# Side-chain swaps in a minibinder against an ArsR family regulator

The target is a bacterial transcriptional regulator of the ArsR family.

Target sequence: MTEQEAVEFGKAVGDLTRQRILRFCCCTPKSVGDIAKQVEVRQPTASHHLAILEKAKLVERDQHGKVVYYQVNQERMANCCGALMMNLAPEDSTTQAFQAHCCEC

Starting minibinder: SNAMILFLQIQFVRYIISKFKGLKKIAEKLNKVGMMLDDGGDEKKIRKNLKKVAEELLKVVKKKPDTERNRRFKKILRAIIEKNS

In silico complex, binder last:
């Protein structure tokens, strides 16, 4: 992951509403309606945030009939988190541990 | 910022949880830590609770097969525990 890609990830998660969406969608798929309700915004606003997260490949969209669901891509999140830690805090001991994981061979 | 670093640490703990089955209670505890961070809660309390979740998860990973992946998970969890002590 390039330094610029880590910056774009930081922009994608540097918003409180998007952080709340990521936490809510972490582990099971959630509908756009449930996401909007959970983070206390109207559906068009939730869809706007989800489009940003999807463009960053942090969430995966899945349509079941008339309902659209989103779920976090946990592998992508972990890789992006490791890269951003390297930019923000290269000397931090957690950064070193994260880097060892991201470089698995 | 400290808030972003804590957010990233939480995401790594969540990632590790996702690799094992039956950790719903640990995941719920981690979600509460995430909510405290989102709400601008007391940093010392957030770090204390993140440390507790990481310690609980470390005990689970220690009981798993000694694979290279699981050794890396333990290393990450130990680093998070130390940083939030």
């Amino acid at each position: 992951m390039t330094e610029q890609e880590a910056v774009e990830f930081g922009k994608a998660v540097g918003d409180l509403t998007r952080q709340r969406i990521l936490r809510f969608c972490c582990c099971t798929p959630k509908s756009v309606g449930d996401i909007a309700k959970q983070v206390e915004v109207r559906q068009p606003t939730a869809s706007h945030h989800l489009a940003i997260l999807e463009k960053a490949k942090l969430v995966e969209r899945d349509q079941h009939g008339k309902v659209v669901y989103y779920q976090v891509n946990q592998e992508r999140m972990a890789n992006c988190c490791g890269a951003l830690m390297m930019n923000l805090a290269p000397e931090d001991s957690t950064t070193q541990a994260f880097q060892a994981h991201c470089c698995e061979c | 910022s400290n808030a972003m670093i804590l957010f990233l640490q939480i995401q790594f703990v969540r990632y590790i949880i996702s690799k094992f089955k039956g950790l719903k209670k640990i995941a719920e505890k981690l979600n509460k830590v995430g909510m405290m961070l989102d709400d601008g809660g007391d940093e010392k309390k957030i770090r204390k609770n993140l440390k507790k979740v990481a310690e609980e998860l470390l005990k689970v990973v220690k009981k798993k097969p000694d694979t290279e992946r699981n050794r890396r998970f333990k290393k990450i969890l130990r680093a998070i525990i130390e940083k939030n002590s």

All structures and all gains or losses in binding here are computed, and none has been checked by experiment.

## L8→F

With L8→F, the candidate ranks far lower than the starting design. Binder L8, on helix 1, nestles against target F9, C81, L84 and M85, while the phenylalanine version yields no reliable complex. A rigid ring is probably too bulky for this hydrophobic patch.

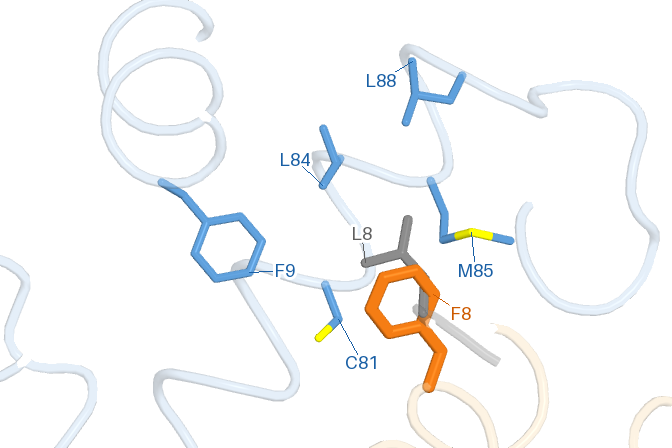
L8→F near target F9, C81, L84 and M85, with the old side chain gray, the new one orange and target residues blue. These views use one predicted model apiece and draw its polar contacts as dashes; some don't hold up in repeat predictions, and the text doesn't count them.

## K75→E

K75→E leaves predicted affinity essentially unchanged. Either side chain at this helix 4 position only grazes target A97, so the charge reversal has little to act on directly. The starting design stays.

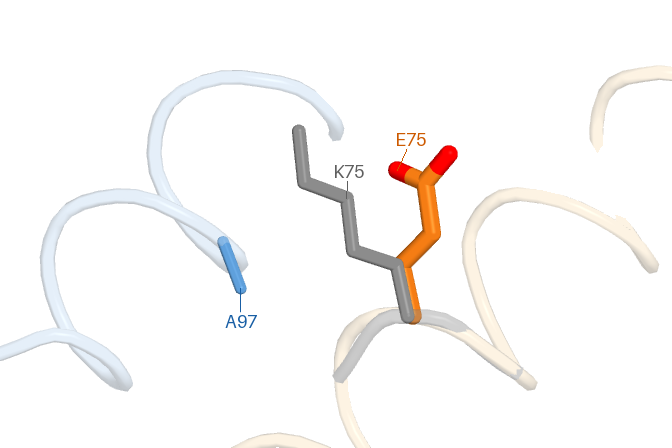
K75→E beside target A97.

## L8→V + Q11→W

L8→V + Q11→W ranks higher and becomes the best design so far. On helix 1, valine keeps target C81 and M85 but gives up F9 and L84. Tryptophan retains the glutamine's contacts with target M77 and C81 and extends to L22, C26 and V72. Covering that largely nonpolar surface is a plausible source of the gain, though neither swap is tested alone.

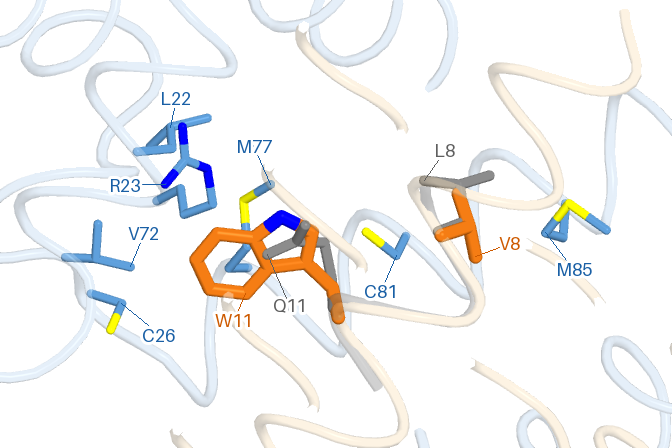
L8→V + Q11→W with target L22, C26, V72, M77, C81 and M85.

## G34→M

G34→M is computed to be strongly unfavorable. Binder G34, on helix 2, sits just within reach of target R23, and with methionine there the complex cannot be modelled with confidence. The helix may need glycine's lack of a side chain to approach this closely.

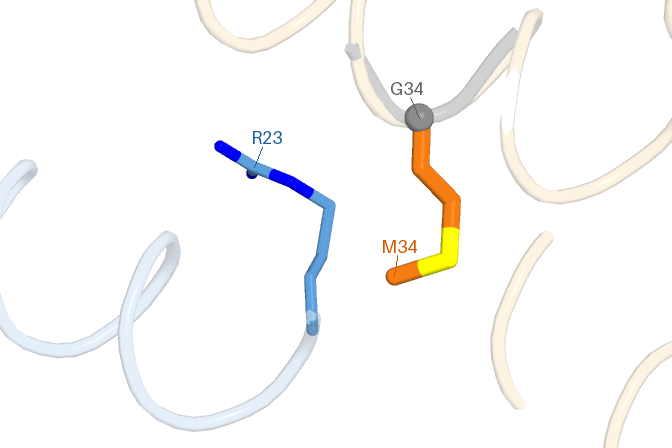
G34→M next to target R23.

## R14→Y + Y15→Q

Predicted affinity is lower for R14→Y + Y15→Q, both on helix 1. The new Y14 keeps target C26 and adds R23. However, Y15 rests against target E75 and A78, whereas Q15 only skims C26, Q74 and A78. Losing the ring's packing may outweigh the added contact, but the swaps cannot be judged separately.

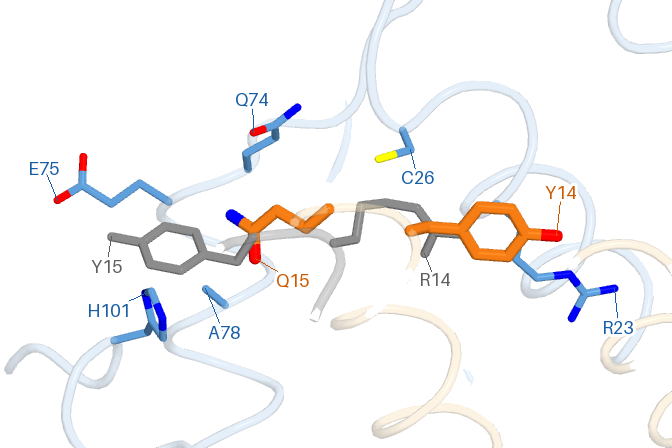
R14→Y + Y15→Q among target R23, C26, Q74, E75 and A78.

## F12→R

The F12→R candidate ranks far lower. Binder F12, on helix 1, lies against target C81, G82, T94 and F98. Arginine holds on to F98 alone, and the neighboring binder W11 loses target C81. A charged group appears poorly suited to this mostly nonpolar site.

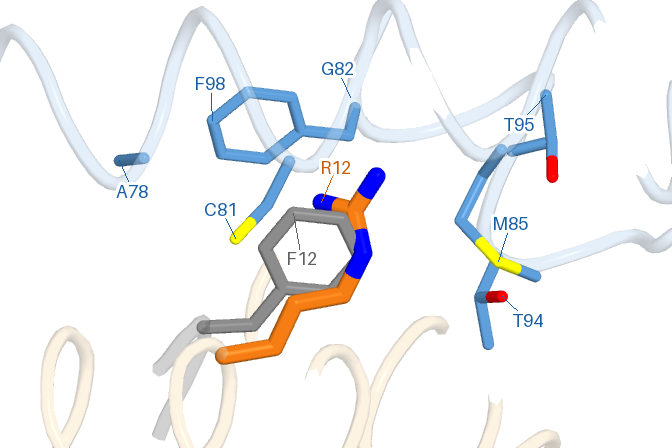
F12→R facing target C81, G82, T94 and F98.

## K75→E alongside V8 and W11

Applied to the design carrying V8 and W11, K75→E ranks higher and is kept. In this background lysine leans on target A97, while glutamate hardly reaches it. These contacts do not explain the gain, and the earlier neutral result cautions against a general rule.

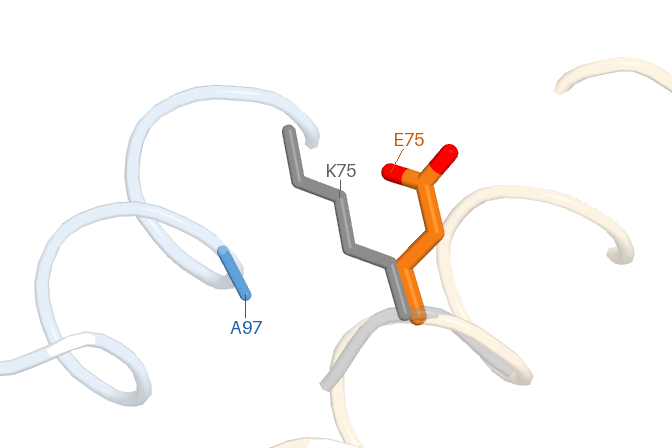
K75→E and target A97.

## G34→D + M35→E

For G34→D + M35→E, predicted affinity is much lower. Binder D34 forms a salt bridge with target R23, but E35 loses the methionine's packing on that arginine. On helix 1, binder W11, F12 and Y15 also shed contacts. Crowding at position 34 would fit the G34→M result, although the loss of M35 could matter too.

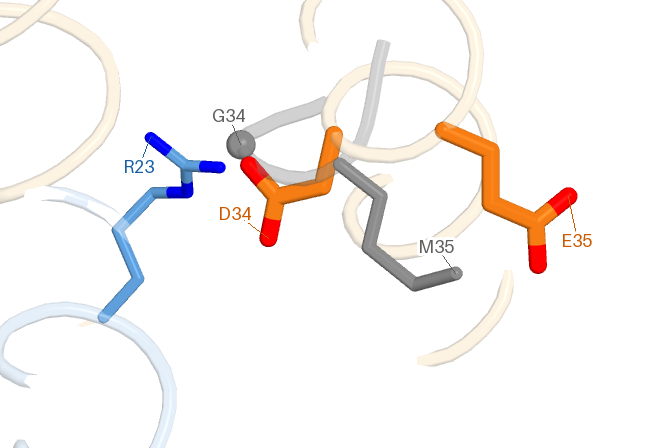
G34→D + M35→E around target R23.

## W11→F + F12→V

W11→F + F12→V ranks far lower and gives no trustworthy binding mode. Together, binder W11 and F12 cover target L22, C26, V72, M77, C81, G82, T94 and F98. Both replacements are hydrophobic but smaller, which suggests that this surface needs bulk as well as nonpolar character. Either swap, or both, could be responsible.

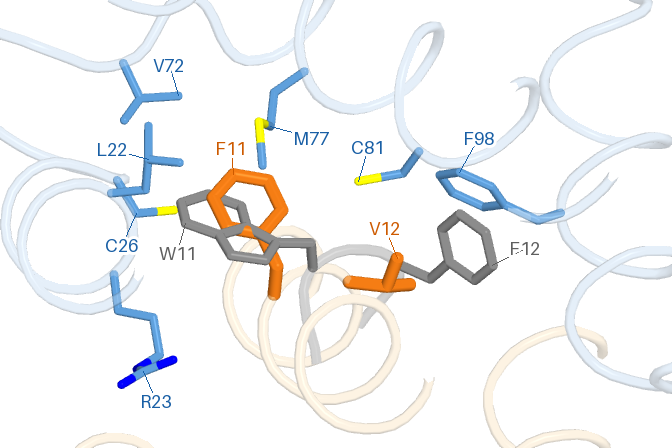
W11→F + F12→V with target L22, C26, V72, M77, C81 and F98.

## D38→E

D38→E is computed to be strongly favorable, and the candidate becomes the best design so far. On helix 2, aspartate already packs against target R20, makes a backbone hydrogen bond with it and forms a salt bridge with R23. Glutamate preserves all this and also packs against R23. Its extra methylene probably lets the same charge sit more comfortably by the arginines.

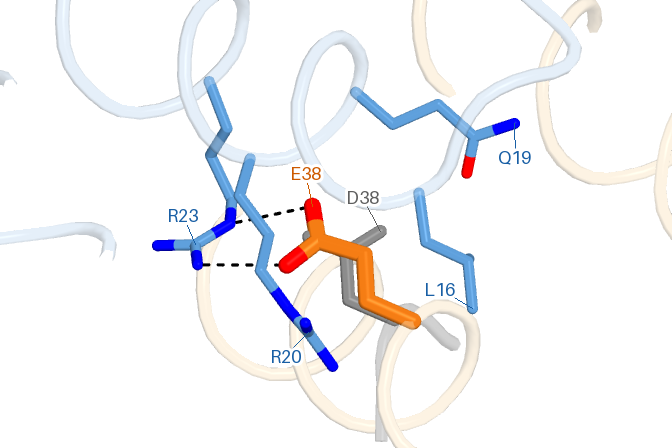
D38→E near target L16, Q19, R20 and R23.

## N31→W

Predicted affinity drops with N31→W. Binder N31, on helix 2, rests on target R23, and tryptophan keeps that contact while reaching F24 as well. The added contact does not account for a loss, though a large nonpolar ring may be awkward at this polar site.

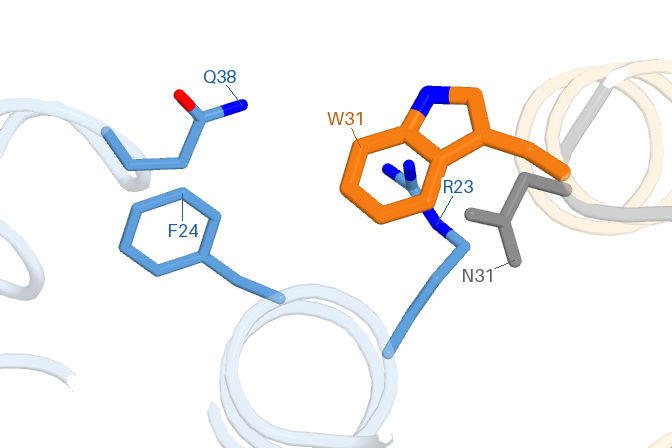
N31→W beside target R23 and F24.

## Q9→L

Q9→L ranks about level with the best design so far and is not carried forward. On helix 1, glutamine only brushes target T94, while leucine settles against it. Binder K83 also picks up packing with target D92 and T94. These additions seem too peripheral to matter much.

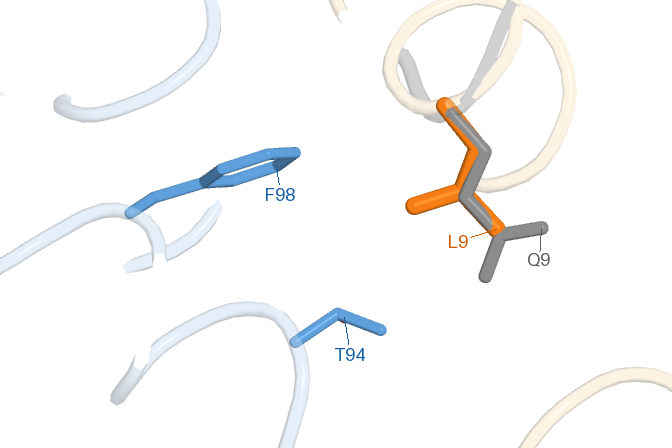
Q9→L near target T94 and F98.

## R72→F

R72→F is computed to be unfavorable. Binder R72, on helix 4, lies along target A100 and H101, whereas phenylalanine touches F98 and H101. Meanwhile, binder Y15 loses both its hydrogen bond and its packing with H101, and binder F73 loses that histidine too. The new ring appears to disturb the arrangement its neighbors rely on.

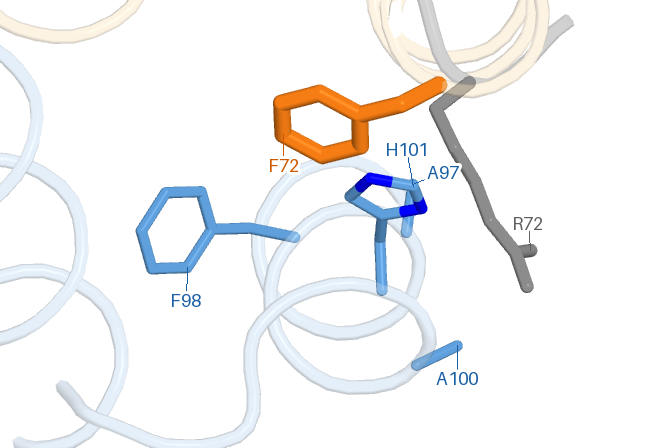
R72→F among target A97, F98, A100 and H101.

## V8→L + R72→F

The V8→L + R72→F candidate ranks lower. Restoring leucine on helix 1 recovers target F9 and L84, but with F72 present, binder Y15 and F73 again lose target H101. Since R72→F is unfavorable alone, it could explain the result. Leucine does not rescue it, and whether valine or leucine is preferable remains open.

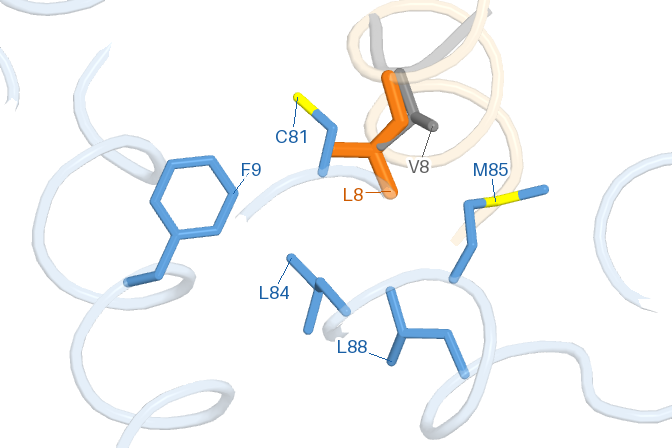
V8→L with target F9, C81, L84, M85 and L88.

## N31→Q

With N31→Q, predicted affinity stays about the same, so asparagine is retained. Glutamine keeps the packing on target R23 and adds a hydrogen bond to its backbone. That bond may merely replace one made with water. Either amide seems acceptable at this helix 2 position.

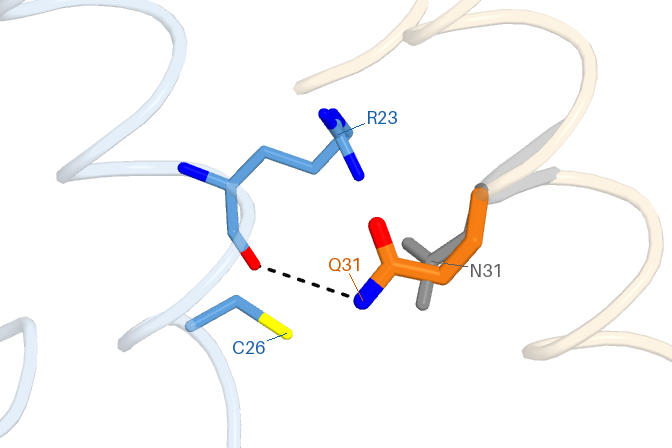
N31→Q next to target R23 and C26.

## E38→W

E38→W ranks far lower, and no dependable complex emerges. Binder E38 packs against target R20 and R23 and pairs its negative charge with R23. Tryptophan cannot form that salt bridge, and its bulk may also obstruct the approach of helix 2.

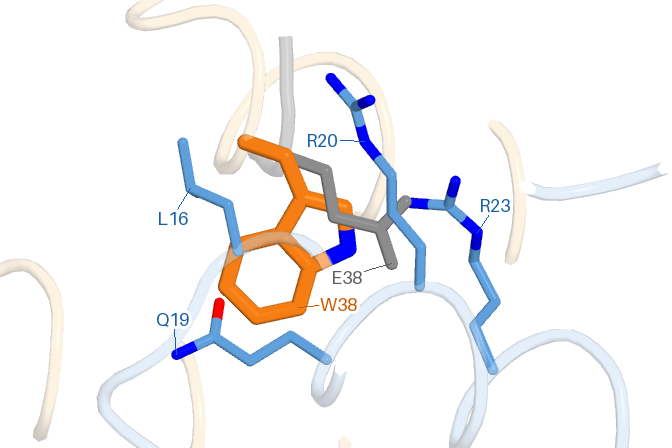
E38→W by target L16, Q19, R20 and R23.

## F7→H

Predicted affinity falls sharply with F7→H. Binder F7, on helix 1, sits against target V13, Q19 and M77, while the histidine version has no convincing placement on the target. A smaller, more polar ring is probably a poor substitute beside the valine and methionine.

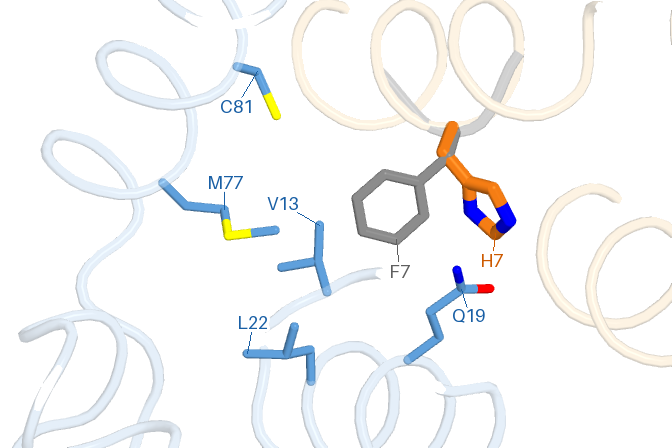
F7→H, laid onto the earlier design's pose, with target V13, Q19, L22, M77 and C81.

## The resulting design

The best design overall carries L8→V + Q11→W + D38→E + K75→E. It ranks far higher than the starting design, and its interface is predicted with confidence.

Final minibinder: SNAMILFVQIWFVRYIISKFKGLKKIAEKLNKVGMMLEDGGDEKKIRKNLKKVAEELLKVVKKKPDTERNRRFKEILRAIIEKNS

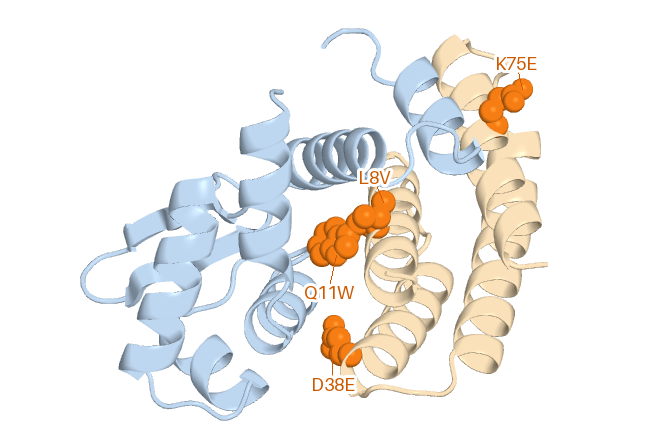
The whole final complex, with the target pale blue, the binder pale orange and side chains that differ from the start as orange spheres.

## What this target wants from a binder

The predictions favor a hydrophobic face on binder helix 1, with large aromatics at 7, 11 and 12. F7 covers target V13 and M77, W11 spans L22, C26, V72, M77 and C81, and F12 meets C81, G82 and F98. Position 8 suits a branched aliphatic side chain against target C81 and M85. Avoid phenylalanine at 8, histidine at 7, arginine at 12, and shrinking 11 and 12 together.

On helix 2, the favored choice is an acid at 38, preferably glutamate, facing target R20 and R23, with binder D39 also pairing with R20. Glycine at 34, methionine at 35 and an amide at 31 are worth keeping. Tryptophan at 31 or 38 is disfavored, and the paired acids at 34 and 35 fare poorly despite a new salt bridge.

Around target H101, the predictions favor keeping binder Y15, R72 and F73 together and avoiding phenylalanine at 72. Binder I76, A79 and K83 extend the helix 4 contact, although they are not varied here. Glutamate at 75 helps in only one of two backgrounds, so it is the least transferable choice.